Researcher: The target is a GIY-YIG domain-containing protein from Actinomycetes.

Target sequence: MTGYTYILRCSDGTFYAGSTKYLEDRLEAHQQGLGSNYTTNRRPVELIWSAEFERIDEAFALEKQIQGWSHAKRLAFIEGGFDAIKGWSARERALRSSTSA

Starting minibinder sequence: NKIKKKVKKAKKKAKKAKKMAKSPSKKSLAFLEDTIDSFRSILLLMADDGQSKRELDYELFYYIEELKYVRGKVKKELKKRAKAAQ

Folding the sequences together gives this model.
Amino acid sequence: MTGYTYILRCSDGTFYAGSTKYLEDRLEAHQQGLGSNYTTNRRPVELIWSAEFERIDEAFALEKQIQGWSHAKRLAFIEGGFDAIKGWSARERALRSSTSA
Amino acid sequence: NKIKKKVKKAKKKAKKAKKMAKSPSKKSLAFLEDTIDSFRSILLLMADDGQSKRELDYELFYYIEELKYVRGKVKKELKKRAKAAQ
């Protein structure tokens, strides 16, 4: 059974990550205020990223990973996928060291 | 049946998890995570057995989303306390 991981942009600029078997139905639920307490108060919401997996547990695993990411890392992932965040911690550390100039 | 029993047990865990979360702690957070995983395990089991039903899937995802919201509140409170203790 396939599953989806998805990311919503909320009205306050925050990102909400979730997983579902029924992406279109789940998105509609969020937009109607029936999706979660978090997104209900932050509507309108916009689907800005999604991926399909062969198994729902793969979707849960990705959601758990995204949950641990900073806002900046989530944004980079949305824009450029896993390639964009390869080596993220090292790049972020190097950038911080160079900002004094 | 087997799925129905697992759902009933997970719902009891959800009620307990929300009650424990009124007193934010590492223990209540851990129990929230375990409870979320219980619902996810049921969804996986239903998918693997080819017994997915749209209405039940919706109900299980509803519980997961509610627990995630409570978890977010607990995490926020614990971070606040840790900062204040520094």
């Amino acid at each position: 059974m396939t599953g989806y991981t998805y990311i919503l942009r909320c009205s306050d600029g925050t990102f909400y990550a979730g997983s579902t078997k029924y992406l279109e139905d789940r998105l509609e639920a969020h937009q109607q205020g029936l999706g979660s307490n978090y997104t209900t108060n932050r509507r309108p919401v916009e689907l800005i990223w999604s991926a399909e997996f062969e198994r729902i547990d793969e979707a849960f695993a990705l959601e758990k990973q995204i949950q641990g990411w900073s806002h900046a890392k989530r944004l980079a992932f949305i824009e450029g996928g896993f390639d964009a965040i390869k080596g993220w911690s090292a790049r972020e550390r190097a950038l911080r060291s160079s900002t004094s100039a | 049946n087997k799925i129905k029993k697992k759902v009933k047990k997970a719902k009891k865990k959800a009620k307990k998890a929300k009650k424990m979360a009124k007193s934010p702690s590492k223990k209540s957070l851990a129990f929230l995570e375990d409870t979320i995983d219980s619902f996810r395990s049921i969804l996986l089991l239903m998918a693997d057995d080819g017994q997915s039903k749209r209405e039940l899937d919706y109900e299980l995802f509803y519980y997961i989303e509610e627990l995630k919201y409570v978890r977010g509140k607990v995490k926020k409170e614990l971070k606040k306390r840790a900062k204040a203790a520094q």

Modeller: All structures and changes in binding discussed here are computed predictions, with no measurement to confirm them.

Researcher: The first variant is L to Y at position 44, in the binder's helix 2, where leucine rests against target D57. How does it fare?

Modeller: It scores below the starting design, which remains our reference. No reliable binding pose emerges, so I can only infer that the tyrosine ring may be too bulky here.

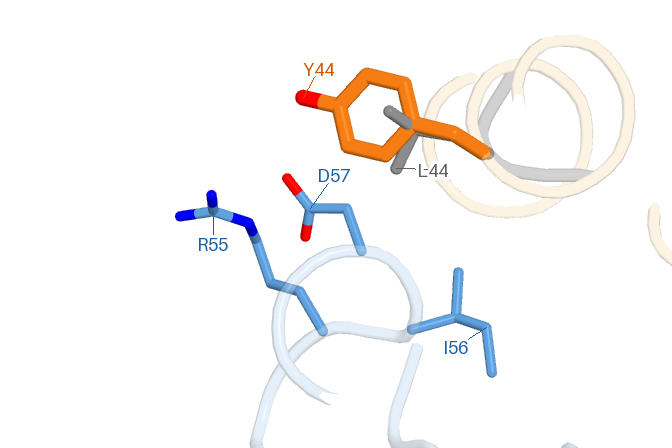
L to Y at position 44 near target R55, I56 and D57, with the old side chain gray, the new one orange and target residues blue. In every panel, a dashed line is a polar contact in that particular model; the text follows the consensus of the predictions, so the two can differ.

Researcher: In helix 3, what about R to E at position 54 with Y to L at position 69? The arginine touches target Y22 and salt-bridges to D25; the tyrosine lies against target N37 and Y38.

Modeller: The pair is inferior by the score, and its placement is uncertain. Glutamate could repel target D25, though losing the tyrosine ring may also matter.

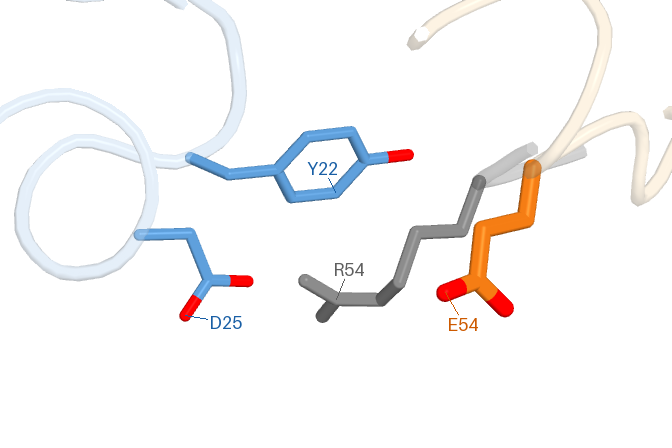
R to E at position 54, superimposed on the reference pose beside target Y22 and D25.

Researcher: Take R to Q at position 40 and F to Q at position 61. In helix 2, the arginine touches target F60 and pairs with E63, near the like-charged K64. In helix 3, the phenylalanine covers target S19, T20 and F60.

Modeller: This scores below the reference, with no dependable pose. Glutamine supplies neither a charge nor an aromatic face, and either loss could be responsible.

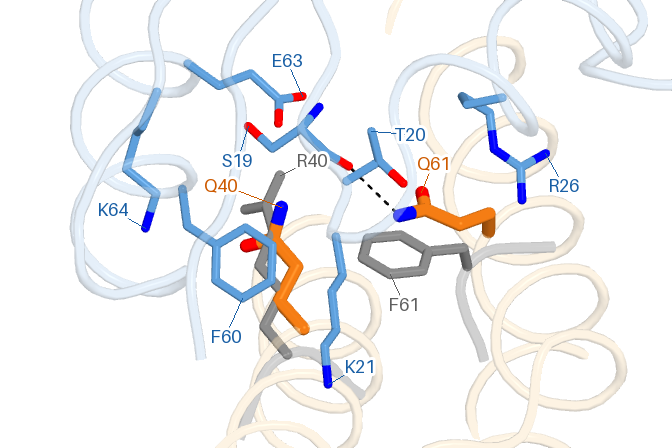
F to Q at position 61 and R to Q at position 40, with target S19, T20, F60, E63 and K64.

Researcher: And D to F at position 57 with Y to T at position 69? The helix 3 aspartate salt-bridges to target K21 and hydrogen-bonds to Y22; the tyrosine contacts target N37 and Y38.

Modeller: By the score, it is inferior. The new contacts are unresolved, but phenylalanine cannot replace the aspartate's polar bonds, and threonine offers less packing surface. Both may contribute.

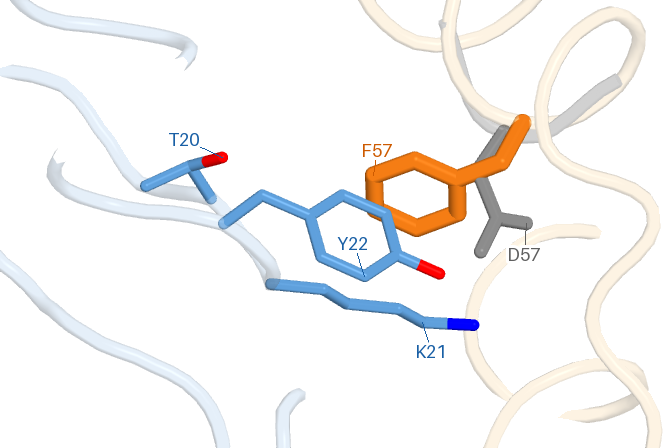
D to F at position 57, overlaid on the reference pose near target T20, K21 and Y22.

Researcher: In helix 2, consider L to F at position 43 and A to M at position 47. The original residues touch target F60 and M1, respectively.

Modeller: That variant scores below the reference and cannot be placed with confidence. Both side chains grow, so crowding is one possible cause.

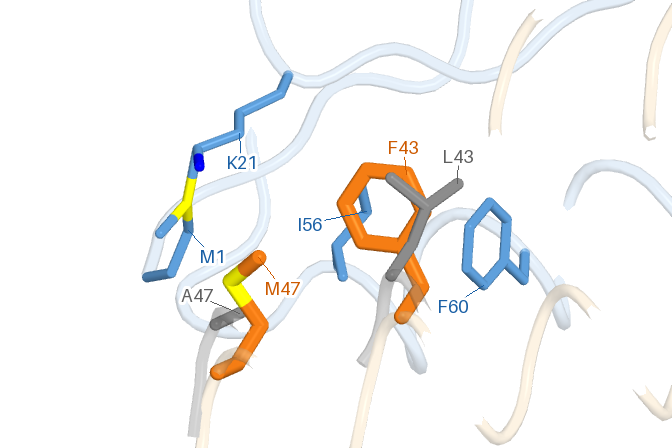
A to M at position 47 and L to F at position 43, among target M1, K21, I56 and F60.

Researcher: What of D to S at position 48 with F to R at position 61? The helix 2 aspartate pairs with target R55, and the phenylalanine sits on target S19, T20 and F60.

Modeller: It falls far below the reference, without a trustworthy pose. Plausibly, removing a salt bridge compounds the cost of putting a charge where a ring packs.

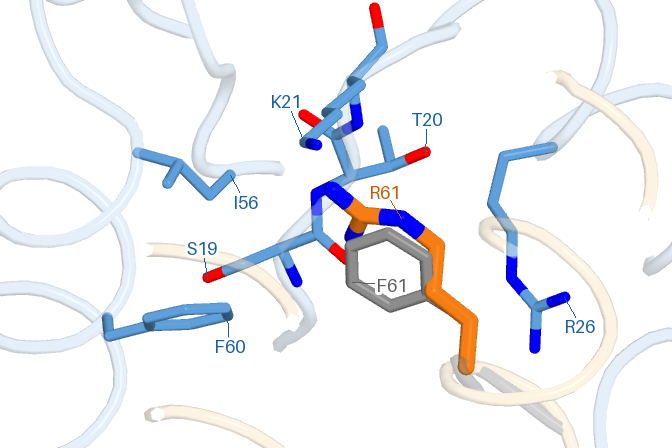
F to R at position 61, laid over the reference pose near target S19, T20, R26 and F60.

Researcher: Suppose that same ring changes alone, with F to L at position 61.

Modeller: Leucine is inferior by the score. The pose is uncertain, but this single mutation suggests that hydrophobicity is not enough: the ring's size or flatness probably matters.

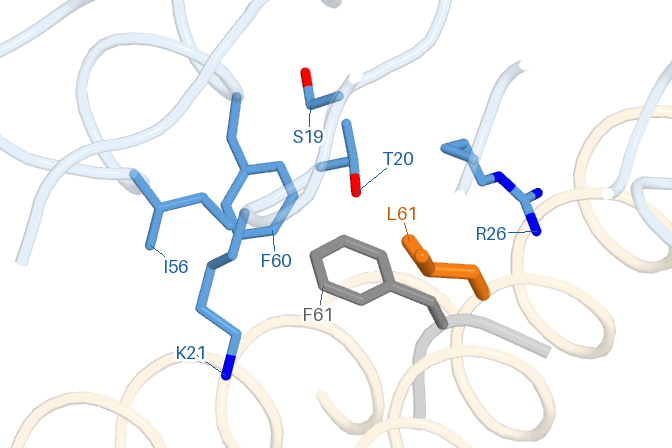
F to L at position 61, facing target S19, T20, K21 and F60.

Researcher: Next is L to V at position 44 with Y to D at position 62. The leucine touches target D57, while the helix 3 tyrosine has no consistent partner.

Modeller: This scores far above the starting design and becomes the reference. Binder V44 reaches target D57 and F60, and binder D62 forms a salt bridge with target R26. Binder E33 also gains a hydrogen bond to target Q67, and binder L43 meets target K21. A more compact fit and the new charge pair may both help, but their shares cannot be separated.

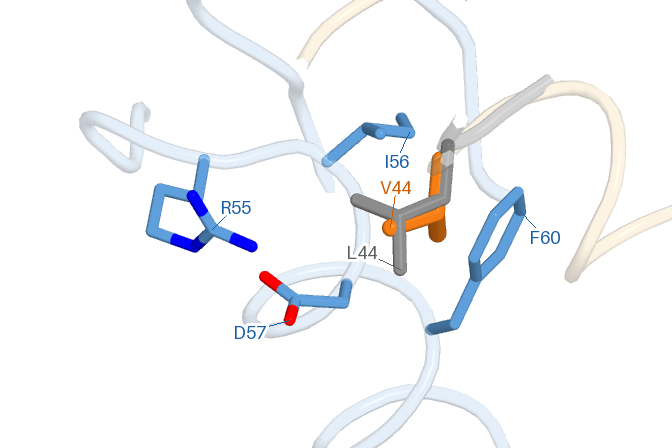
L to V at position 44, beside target R55, I56, D57 and F60.

Researcher: What does K to L at position 68 do? This helix 3 lysine hydrogen-bonds to target Y16 and the A17 backbone, and salt-bridges to E63.

Modeller: The variant scores below the new reference. Leucine only grazes target E63 and Q67; binder R40 now touches target K64, and binder E33 loses its bond. The likely cost is losing the lysine's polar network.

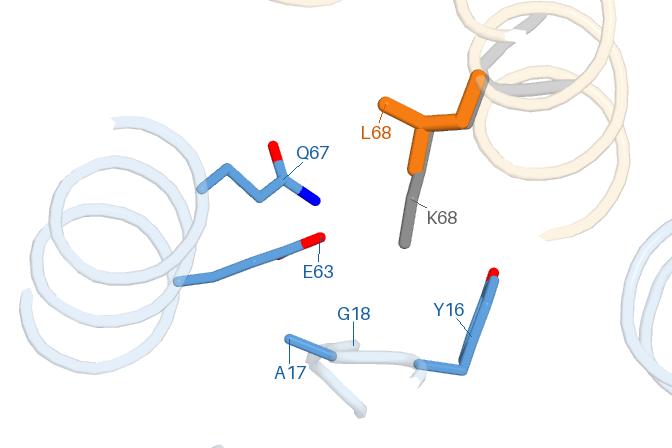
K to L at position 68, with target Y16, A17, E63 and Q67.

Researcher: Consider L to F at position 43 with Y to I at position 58. The leucine contacts target K21 and F60, with a backbone hydrogen bond to K21. The helix 3 tyrosine lies against target Y22 and D25, hydrogen-bonding to the latter.

Modeller: Together they are inferior by the score. Phenylalanine keeps the packing but not the backbone bond, and isoleucine finds no lasting contact. Binder V44 parts from target F60, and binder E33 from target Q67. Lost hydrogen bonds or disturbed packing could explain it.

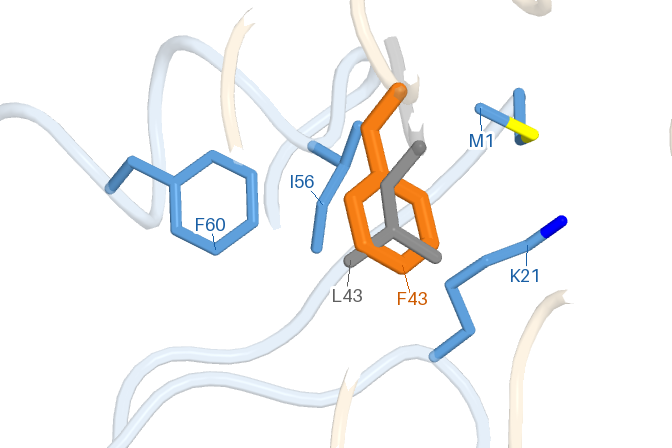
L to F at position 43, near target M1, K21, I56 and F60.

Researcher: How about E to D at position 65 and V to I at position 70, both in helix 3? The glutamate hydrogen-bonds to target Y16 and touches S36; the valine has no regular target contact.

Modeller: The score is about level, so the reference stays. Aspartate preserves both contacts and adds a salt bridge to target R26, while isoleucine remains unengaged. The contacts don't explain why that extra bridge brings no gain.

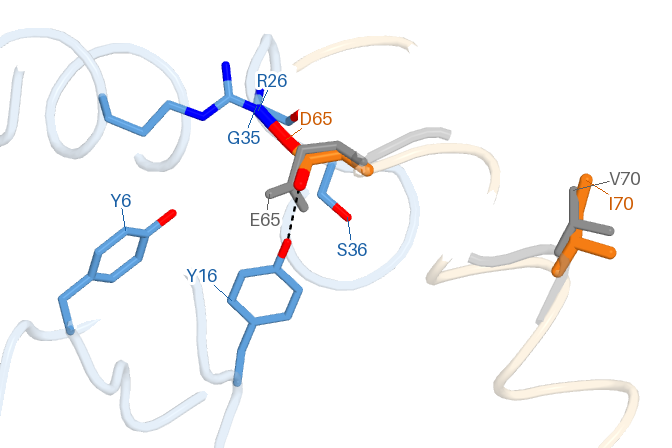
E to D at position 65 and V to I at position 70, with target Y16, R26 and S36.

Researcher: And R to F at position 54 with E to M at position 65? The arginine engages target Y22 and D25, the glutamate target Y16 and S36.

Modeller: That is far inferior by the score, and no convincing pose results. Hydrophobic side chains cannot maintain the salt bridge to target D25 or the hydrogen bond to Y16, which may account for the drop.

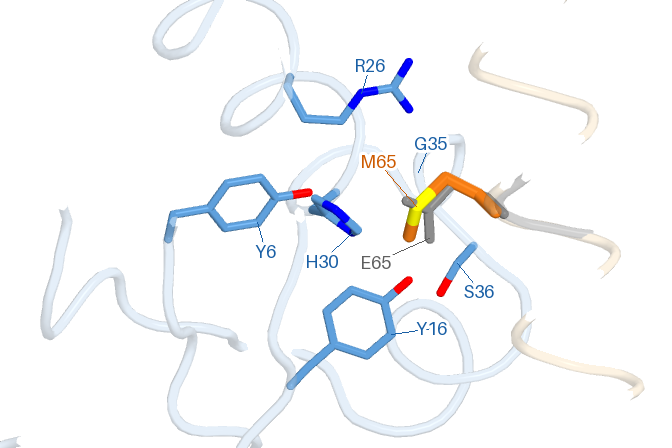
E to M at position 65, superimposed on the reference pose near target Y16, R26 and S36.

Researcher: Now take Y to R at position 58 and K to Y at position 68. The original tyrosine meets target Y22 and D25; the lysine bonds to target Y16, A17 and E63.

Modeller: It roughly ties with the reference and is not kept. Binder R58 makes a backbone hydrogen bond with target R26, while binder Y68 hydrogen-bonds to target E63 and touches Q67. Nearby, binder R40 and E65 gain packing, but R40 loses its salt bridge and E33 its hydrogen bond. Gains and losses may cancel.

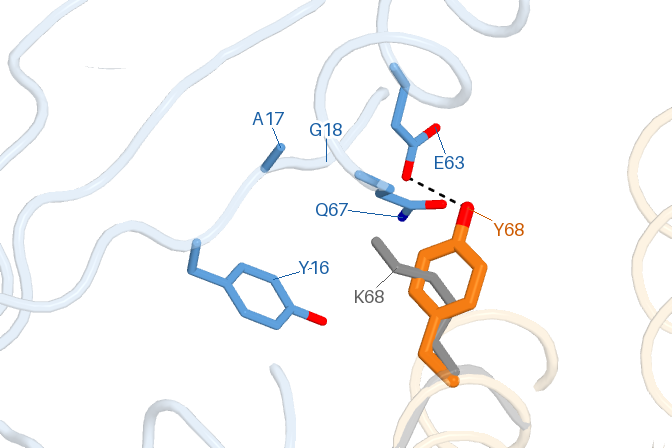
K to Y at position 68, among target Y16, A17, E63 and Q67.

Researcher: What happens with R to S at position 40 and A to Q at position 47? The arginine touches target F60 and pairs with E63 near K64; the alanine only brushes target M1, K21 and I56.

Modeller: The score hardly moves, and the reference stands. Serine keeps the contact with target F60 but loses the bridge. Glutamine lies against target R55 and I56, hydrogen-bonding to T2 and the I56 backbone. Those additions, or less repulsion from target K64, may offset the loss.

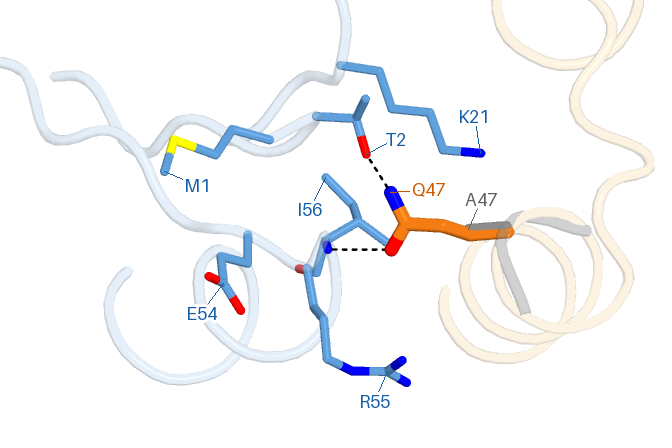
A to Q at position 47, beside target M1, T2, R55 and I56.

Researcher: And A to W at position 47, replacing that lightly touching alanine, with R to V at position 54, replacing the partner of target Y22 and D25?

Modeller: This combination scores below the reference. Tryptophan touches target M1 and R55 and bonds to the M1 backbone, but binder L43 loses target K21. Valine still touches target Y22 but gives up the D25 salt bridge. The losses seem to outweigh the added packing.

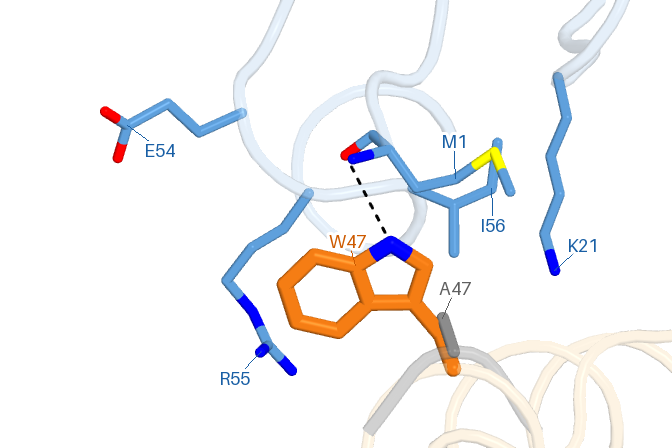
A to W at position 47, with target M1, K21, R55 and I56.

Researcher: What about Y to N at position 58 alone, where the ring rests on target Y22 and D25 and hydrogen-bonds to D25?

Modeller: It is far superior by the score and becomes the reference. Asparagine retains the bond to target D25 and adds a backbone hydrogen bond with R26. Binder E65 settles against target Y16, though binder E33 loses target Q67. A compact polar residue probably fits more easily while still satisfying the target's aspartate, which neither isoleucine nor arginine does here.

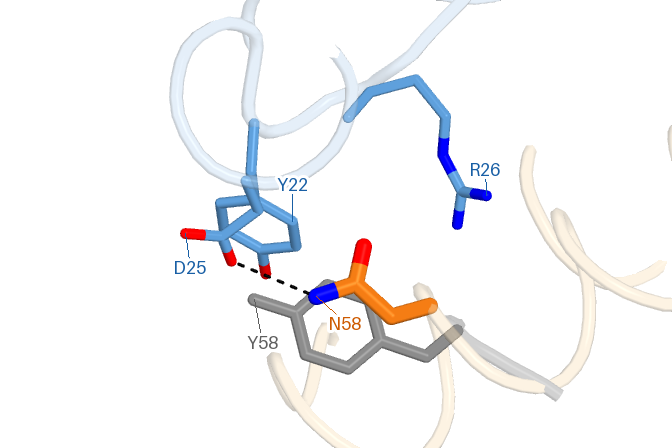
Y to N at position 58, facing target Y22, D25 and R26.

Researcher: Consider S to M at position 52 with D to Q at position 62. The serine, in a binder loop, hydrogen-bonds to target K21, and the aspartate pairs with target R26.

Modeller: The result is inferior by the score. Methionine merely leans on target K21. Glutamine hydrogen-bonds to target R26 and the L34 and G35 backbones, while binder N58 loses its backbone bond. These neutral contacts may not repay the lost salt bridge and hydrogen bonds.

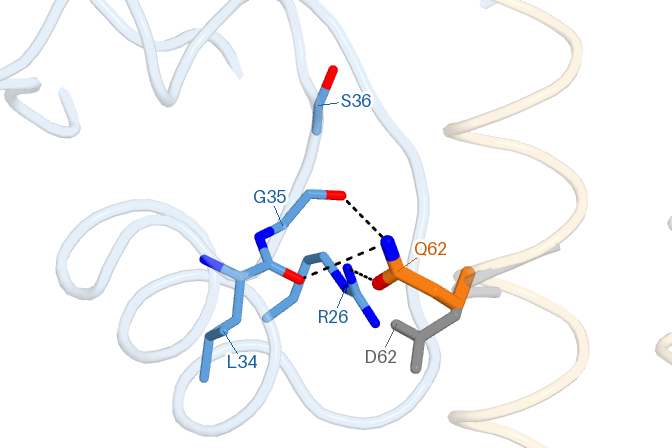
D to Q at position 62, near target R26, L34, G35 and S36.

Researcher: Which design ranks highest overall?

Modeller: The one carrying L to V at position 44, Y to N at position 58 and Y to D at position 62. It scores far above the start, with a confidently predicted interface.

Its sequence: NKIKKKVKKAKKKAKKAKKMAKSPSKKSLAFLEDTIDSFRSILVLMADDGQSKRELDNELFDYIEELKYVRGKVKKELKKRAKAAQ

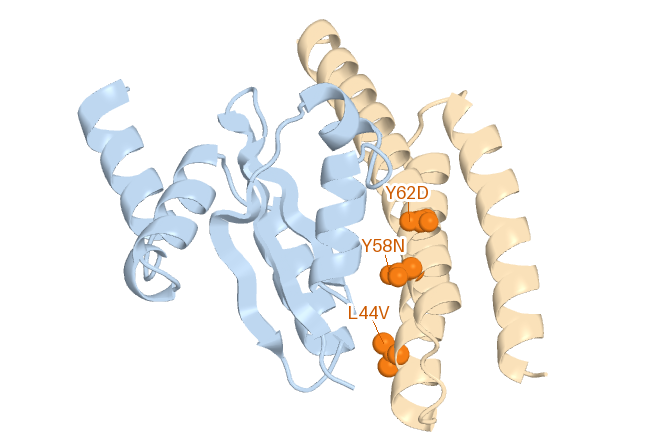
The whole final complex, with the target pale blue, the binder pale orange and side chains that differ from the start as orange spheres.

Researcher: What does this target want from a binder?

Modeller: The predictions favor a hydrophobic patch against target F60, made of binder F61, L43 and V44. Keep the ring at 61 and modest aliphatic side chains at the other two.

Around it, they favor matched polar partners. The clearest case is a small hydrogen-bonding residue at binder position 58, beside target D25 and R26. The binder's acidic residues at 37, 48, 57 and 62 meet target K64, R55, K21 and R26, respectively, while its basic residues at 54 and 68 meet target D25 and E63. An acid at binder position 65 bonds to target Y16, and binder Y69 covers target N37 and Y38.

The predictions argue against extra bulk at binder positions 43 and 44, and against purely hydrophobic replacements at 54, 57, 58, 65 and 68. Much of that evidence comes from paired mutations, so the firmest things to avoid are those isolated singly: tyrosine at 44, and leucine at 61 or 68.